Biochemist: The target is a bacterial DUF7723 domain-containing protein.

Target sequence: MPDLKKISDEADMIVCGFAYKKQSDGVHIFNLNNESGAAVISADGSLIETNMDDIEFSIAQKHYLENAKYMEA

Starting binder sequence: DLRRFFRDALRRGYLLELVEAKRAGRTAVVILPRPLSGDTPPDRQVIPDATDEQVREVRRRYEDFQRRLAAKLSQ

Computed backbone of the complex, before any changes:
């Protein structure tokens, strides 16, 4: 069972319950709403891997692309 | 005033997106309105250095807003 507090606390950004964290292999996404959806995308939003269905990932990706500016240092 | 902002968003029928961005131990909270009807939405609301208490309060208000908006749209 994932540690939701740790994921939330360590996220660089949370959008509508989707947590985003920059890592060396891409941006890692976890869906805090369903506590199970996960993905890795490249910085430009391209999918690397996911267990999400197409609708869930499309939402997570859209939130990332619209809000990526808030992750830039 | 955040209370007024959420009330007006619900009345006008705007979708809201809640963004929490963390940098160097600081949390910025951004509340982004999206139109449902084509009306021009108000400007976003920003808390640039939110305390944990402010984050919890905004999350609570956002969840309440989402519930009430869903009920309104189901009519």
């Amino acid at each position: 069972m994932p540690d939701l507090k740790k994921i939330s606390d360590e996220a660089d950004m949370i959008v509508c319950g989707f947590a985003y964290k920059k890592q060396s292999d891409g941006v890692h996404i976890f869906n805090l709403n369903n506590e199970s959806g996960a993905a890795v995308i490249s910085a430009d939003g391209s999918l690397i891997e996911t267990n999400m269905d197409d609708i869930e990932f499309s939402i997570a990706q859209k939130h990332y692309l619209e809000n990526a500016k808030y992750m830039e240092a | 005033d955040l209370r007024r902002f959420f009330r007006d968003a619900l009345r006008r029928g705007y979708l809201l997106e809640l963004v929490e961005a963390k940098r160097a131990g600081r949390t910025a909270v951004v509340i982004l309105p999206r139109p449902l009807s084509g009306d021009t939405p108000p400007d976003r609301q920003v808390i640039p250095d939110a305390t944990d208490e402010q984050v919890r309060e905004v999350r609570r208000r956002y969840e309440d807003f989402q519930r009430r908006l869903a009920a309104k749209l189901s009519q």

Structural biologist: All the structures and outcomes we discuss are computed predictions, not laboratory measurements.

Biochemist: What impact do the binder mutations Arg23→Asn/Arg44→Trp have on binding strength?

Structural biologist: Predicted binding strength decreases, so the starting sequence remains our working design. The binder's Arg23 hydrogen-bonds to the backbone of target Lys69 and Tyr70, and its Arg44 also bonds to that tyrosine. The variant has no reliable pose, so I can only infer that the replacements lack arginine's long, flexible reach.

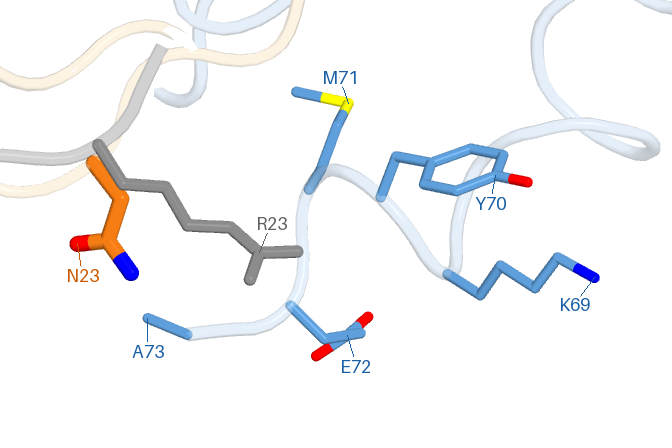
Binder mutation Arg23→Asn, with the old side chain gray, the new one orange, and target Lys69 through Ala73 blue. Dashes in these pictures mark polar contacts in a single prediction; only those that persist from model to model count as bonds in the text.

Biochemist: Is the Leu18→Phe/Lys22→Ile variant an improvement over the working design?

Structural biologist: No, it's a large predicted step backward. Both positions lie on the binder's first strand, pairing backbone to backbone with target Cys16 and Asp12, respectively. Binder Lys22 also hydrogen-bonds to the backbone of target Ser8 and Asp9, which an isoleucine side chain cannot do. That may contribute, though the new pose is uncertain.

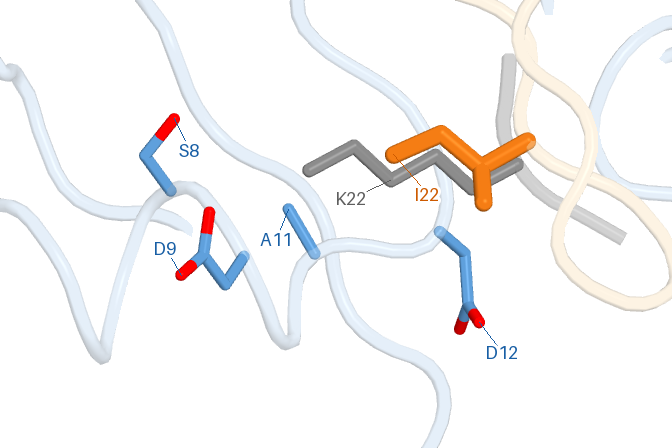
Lys22→Ile beside target Ser8, Asp9, Ala11 and Asp12.

Biochemist: Is Glu20→Arg/Arg44→Leu/Gln54→Arg likely to be harmful to binding?

Structural biologist: Yes, it's predicted to be very harmful. Binder Glu20 pairs with and rests against target Ile14, while binder Gln54 has no steady contact. Reversing the glutamate's charge or losing binder Arg44's bond to target Tyr70 could matter, but no dependable pose emerges.

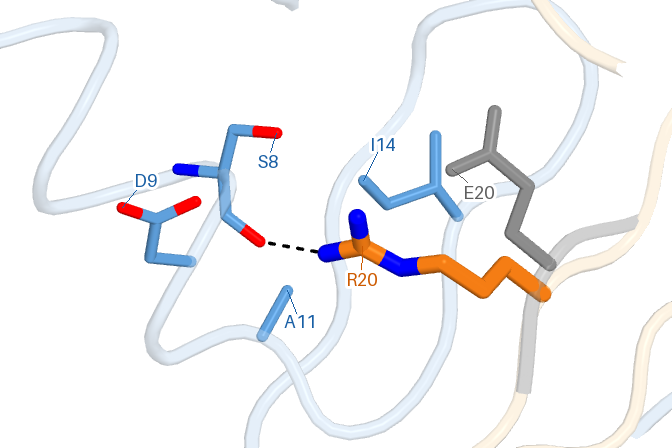
Glu20→Arg near target Ser8, Asp9, Ala11 and Ile14.

Biochemist: Does binding survive Leu18→Gln/Arg59→Lys intact?

Structural biologist: No, modelled binding weakens sharply, and the binder can't be placed reliably. Its Arg59, on the second helix, hydrogen-bonds to target Ser8. Lysine keeps the charge but offers different bonding geometry, while glutamine makes a hydrophobic strand position polar. Either could be responsible.

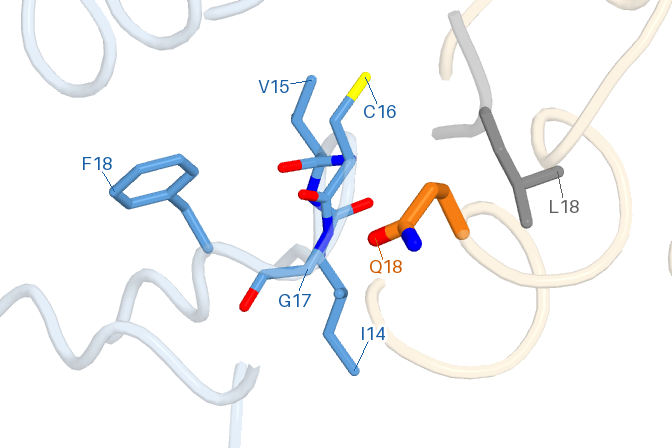
Leu18→Gln, overlaid on the earlier design's pose, near target Ile14 through Phe18.

Biochemist: Does Glu17→Thr/Glu20→His/Val30→Met hurt binding?

Structural biologist: Yes, it hurts predicted binding. The original residues lie against target Cys16, Ile14 and Tyr70, respectively, so several parts of the interface change together. With the new pose unresolved, the contacts don't identify a cause.

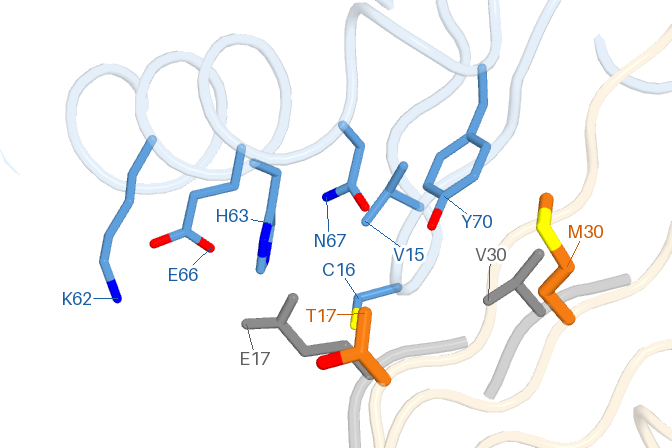
Glu17→Thr/Val30→Met with target residues including Cys16, Glu66 and Tyr70.

Biochemist: How does Glu20→Gln/Arg23→Ala affect binding strength?

Structural biologist: Computed binding strength falls steeply, with no trustworthy pose. Glutamine keeps roughly the shape that fits against target Ile14 but drops the charge, and alanine cannot reach the backbone of target Lys69 and Tyr70. Either loss might loosen the binder's first strand.

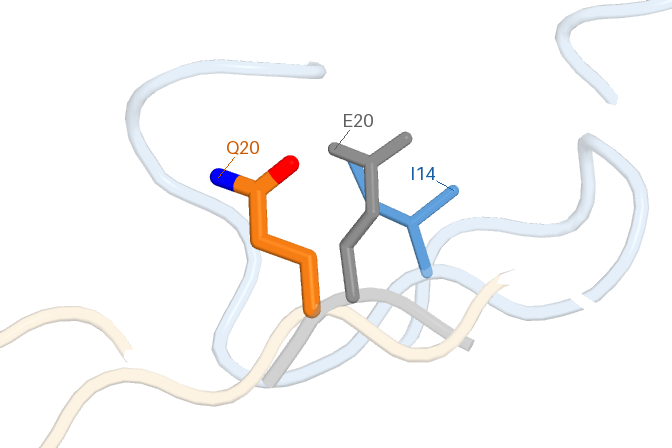
Glu20→Gln beside target Ile14.

Biochemist: Does Arg7→Asp/Arg11→Ala improve on the working design?

Structural biologist: No, it's predicted to be on par, and isn't carried forward. These positions on the binder's first helix make no steady target contact before or after, which probably explains why they tolerate such a change in charge.

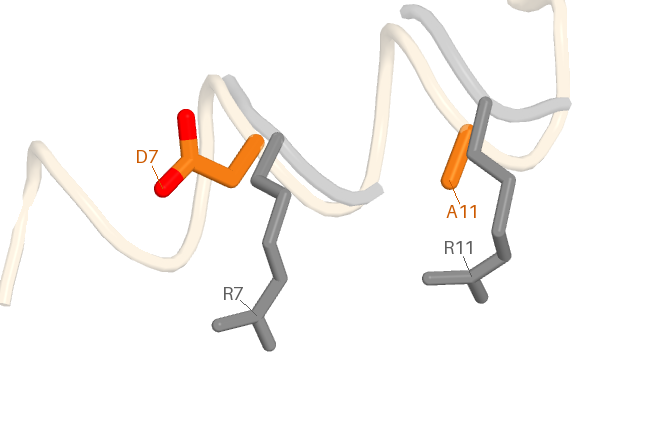
Arg7→Asp/Arg11→Ala, with no target residue close enough to draw.

Biochemist: Is Leu16→Val/Lys22→Arg likely to harm binding?

Structural biologist: No, it's expected to be neutral, so the working design stays. Binder Val16 just grazes target Cys16. Binder Arg22 keeps the pairing with target Asp12 and the bond to the backbone of target Ser8, though not Asp9. One long, positive side chain apparently stands in for another.

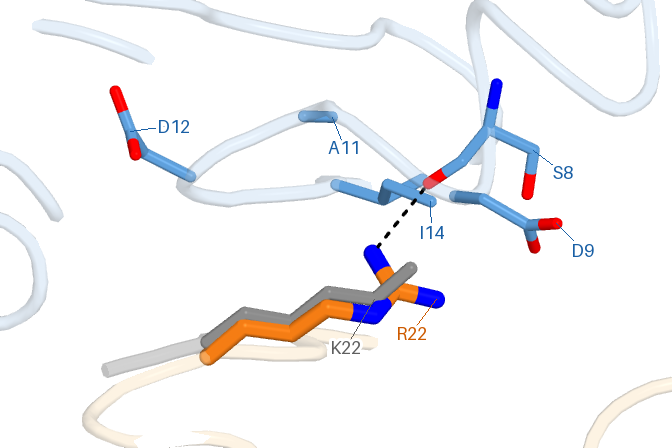
Lys22→Arg with target residues including Ser8, Asp9 and Asp12.

Biochemist: Does binding come through Glu17→Pro/Leu18→Met/Arg59→Tyr intact?

Structural biologist: No, predicted binding is much weaker, and the pose is uncertain. Proline suits strands poorly and may distort the binder where it pairs with target Cys16. The arginine that bonds to target Ser8 is also gone, so the blame can't be assigned.

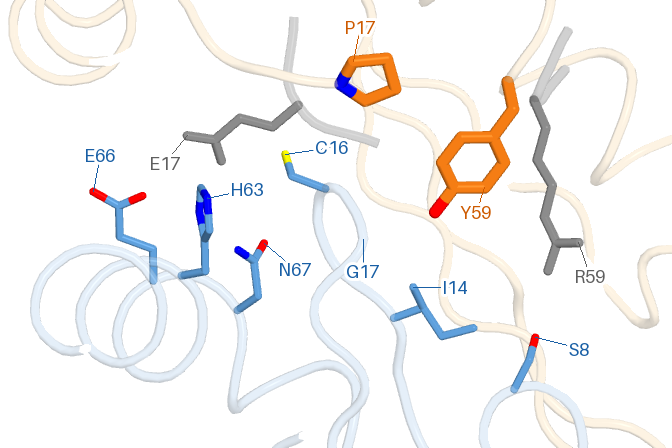
Glu17→Pro/Arg59→Tyr, overlaid on the earlier design's pose, near target Ser8, Cys16 and Glu66.

Biochemist: Does Lys22→Asn/Arg44→Met hurt binding?

Structural biologist: Yes, modelled binding suffers. Binder Asn22 still pairs with target Asp12 and leans against it, but bonds to the backbone of target Ala11 instead of Ser8 and Asp9. Binder Met44 only brushes target Tyr70, where arginine makes a hydrogen bond. The new contacts seem not to compensate for those lost.

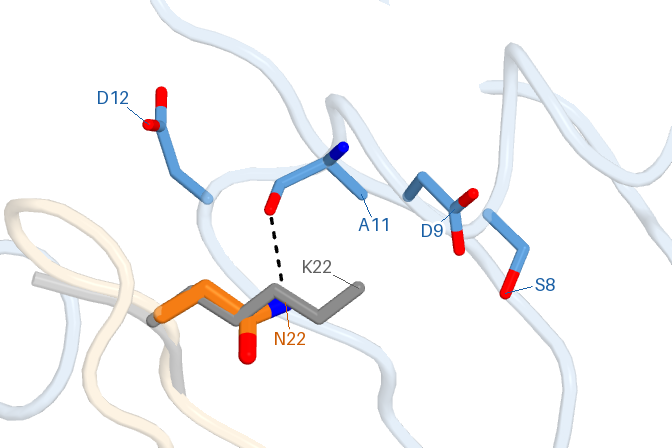
Lys22→Asn beside target Ser8, Asp9, Ala11 and Asp12.

Biochemist: What does Lys22→Arg/Tyr62→Trp do to binding strength?

Structural biologist: Predicted binding strength increases, and both mutations enter the working design. Binder Arg22 again bonds to the backbone of target Ser8 and Asp12. On the binder's second helix, Trp62 settles against target Cys16, which tyrosine hardly reaches. The larger ring is a plausible explanation, though it isn't tested alone. The gain comes despite binder Arg44 now lying near the target's similarly charged Lys69.

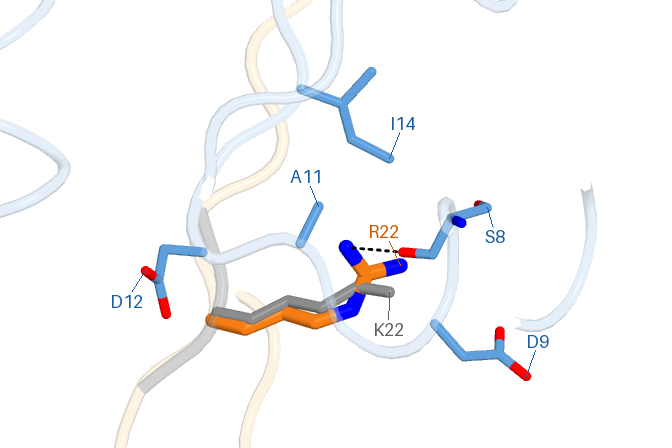
Lys22→Arg near target Ser8, Asp9, Ala11, Asp12 and Ile14.

Biochemist: Is Glu17→Arg/Leu18→Pro an improvement over this working design?

Structural biologist: No, it's a major predicted setback, without a credible pose. Binder Glu17 touches target Cys16, and binder Leu18 shares a backbone hydrogen bond with that cysteine. Proline has no amide hydrogen and restricts the backbone, so it may disrupt the pairing.

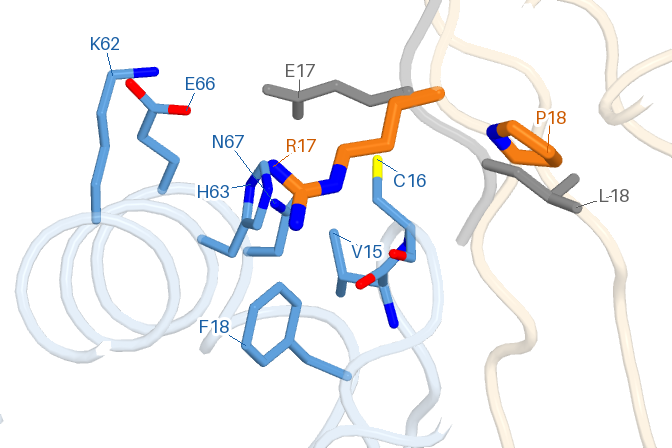
Glu17→Arg/Leu18→Pro, overlaid on the earlier design's pose, near target Val15, Cys16 and Glu66.

Biochemist: Is Glu17→Val/Ala28→Leu/Thr40→Asp likely to be harmful?

Structural biologist: No, it's predicted to be highly beneficial, and all three are carried forward. Binder Val17 keeps the contact with target Cys16 while removing a negative charge near target Glu66. Leu28, on the binder's second strand, adds packing against target Tyr70. Binder loop position 40 has no steady contact either way. Less repulsion and more hydrophobic contact may both help, but their shares are unknown.

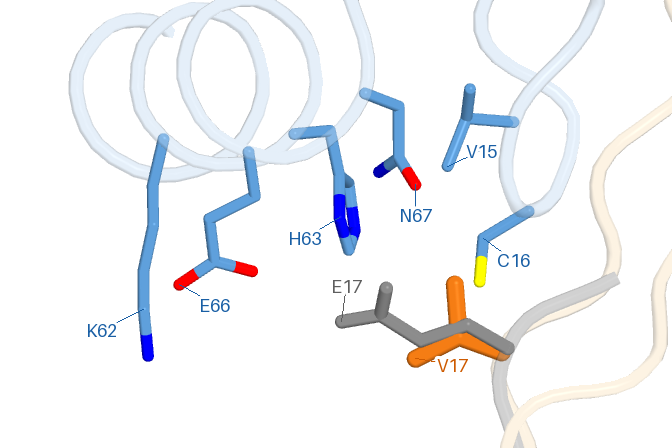
Glu17→Val with target residues including Cys16, His63 and Glu66.

Biochemist: Does binding survive Glu20→Arg/Ala21→Lys intact?

Structural biologist: No, computed binding weakens greatly, and the pose becomes unreliable. Binder Glu20 lies against target Ile14, and binder Ala21 against target Tyr70. Two long, positive side chains might crowd those contacts or repel the binder's neighbouring Arg22 and Arg23.

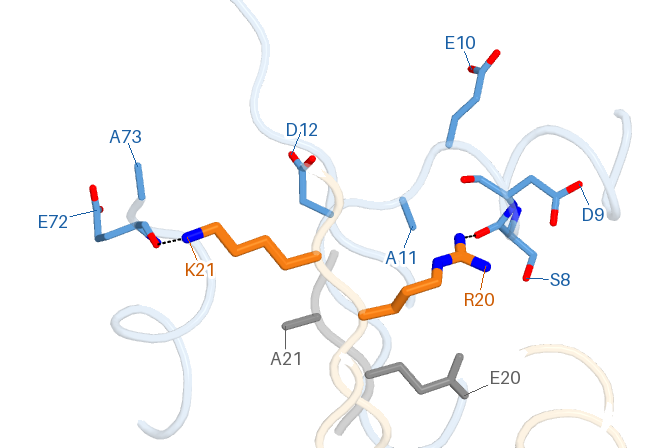
Glu20→Arg/Ala21→Lys near target Ser8 through Asp12, Glu72 and Ala73.

Biochemist: Does Val17→His/Ser37→Gly hurt binding?

Structural biologist: No, it helps predicted binding, and both mutations join the working design. Binder His17 rests on target Cys16 as valine does, and binder loop position 37 has no steady contact before or after. The contacts don't explain this gain.

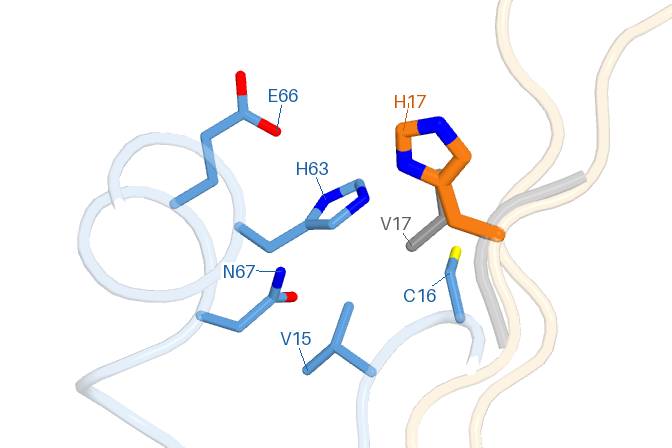
Val17→His near target Val15, Cys16, His63, Glu66 and Asn67.

Biochemist: What is the impact of Leu32→Val/Arg59→Met on binding strength?

Structural biologist: Modelled binding strength drops sharply. The binder loses Leu32's glancing contact with target Asn67 and Arg59's hydrogen bond to target Ser8, although its Ala21 gains contact with target Met13. Methionine can't replace arginine as a hydrogen-bond donor, which could explain the drop, but the smaller valine may contribute too.

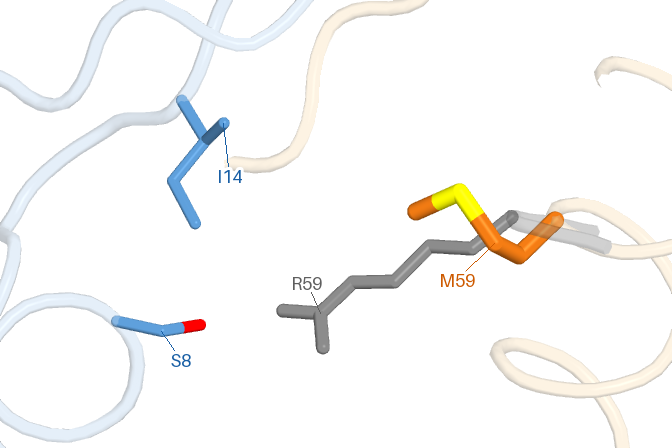
Arg59→Met near target Ser8 and Ile14.

Biochemist: Is Leu16→Val/His17→Val/Thr27→Val better than the working design?

Structural biologist: No, it's predicted to be far worse, with no settled pose. Binder His17 touches target Cys16, while binder Leu16 and Thr27 have no steady contacts. Earlier variants tolerate valine at 16 or 17, so the contacts leave a loss this large unexplained.

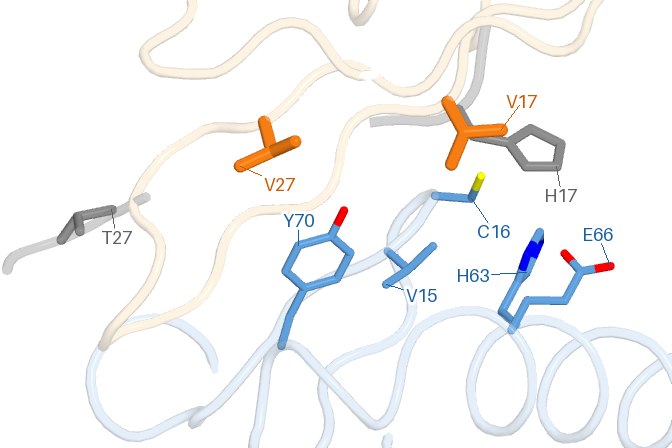
His17→Val/Thr27→Val with target residues including Cys16, Glu66 and Tyr70.

Biochemist: Is Glu20→Lys/Arg34→Ala likely to damage binding?

Structural biologist: Yes, severe damage is predicted. Alanine removes binder Arg34's salt bridge with target Glu66, and lysine reverses the charge of the residue lying against target Ile14. Both are plausible causes, but the new pose is too uncertain to interpret.

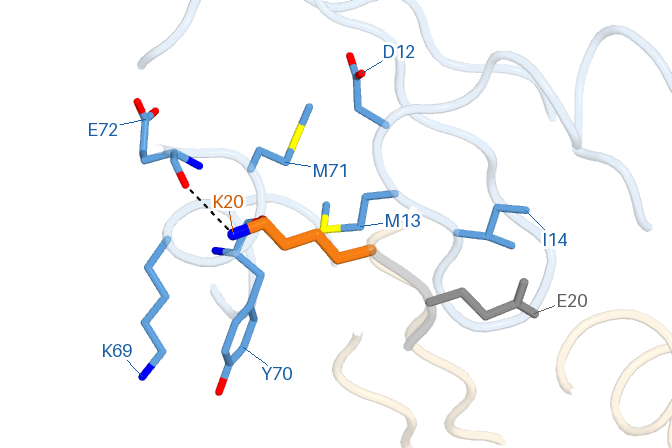
Glu20→Lys with target residues including Asp12, Ile14 and Tyr70.

Biochemist: Does binding stay intact with Asp43→Gln/Val46→Thr?

Structural biologist: No, predicted binding weakens drastically, and no reliable pose remains. Neither the binder's loop residue Asp43 nor its third-strand Val46 steadily touches the target. They might support the binder's own fold, but the contacts offer no explanation.

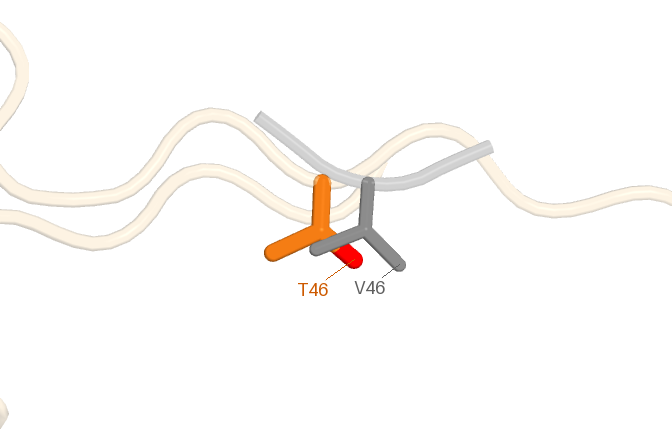
Val46→Thr, with no target residue close enough to draw.

Biochemist: Which design comes out best overall?

Structural biologist: The one carrying Glu17→His/Lys22→Arg/Ala28→Leu/Ser37→Gly/Thr40→Asp/Tyr62→Trp. It is predicted to bind far better than the start, with a confidently modelled interface.

Its sequence: DLRRFFRDALRRGYLLHLVEARRAGRTLVVILPRPLGGDDPPDRQVIPDATDEQVREVRRRWEDFQRRLAAKLSQ

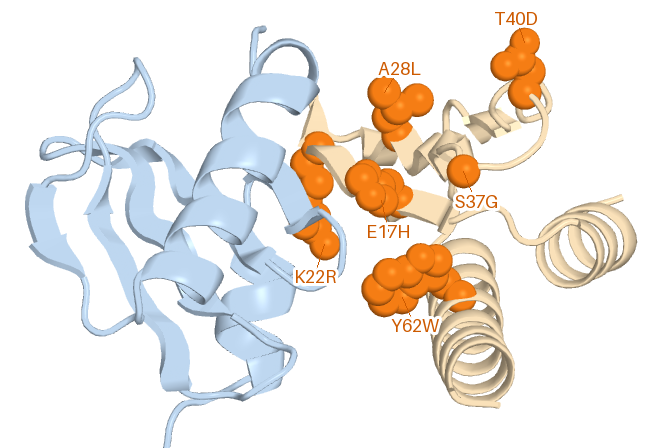
The whole final complex, with the target pale blue, the binder pale orange, and side chains that differ from the start as orange spheres.

Biochemist: So what does this target want from a binder?

Structural biologist: The predictions favor a strand whose positions 18, 20 and 22 pair with the backbone of target Cys16, Ile14 and Asp12, with binder Val19 against target Met13 and Val15. They favor hydrophobic side chains at binder positions 19, 21, 28 and 30 around target Tyr70. Against target Cys16, the best design places tryptophan at 62 and histidine at 17, avoiding a negative charge near target Glu66.

Long, positive hydrogen-bond donors complete the modelled interface: binder Arg22 and Arg59 reach target Ser8, binder Arg23 and Arg44 reach target Tyr70, and binder Arg34 meets target Glu66.

Because every variant combines mutations, individual preferences are inferences. Still, the predictions favor keeping binder Leu18 and Glu20, and avoiding proline in the pairing strand or shorter or uncharged replacements for those arginines. Away from the interface, they tolerate changes at binder positions 7 and 11 but favor leaving Asp43 and Val46 alone.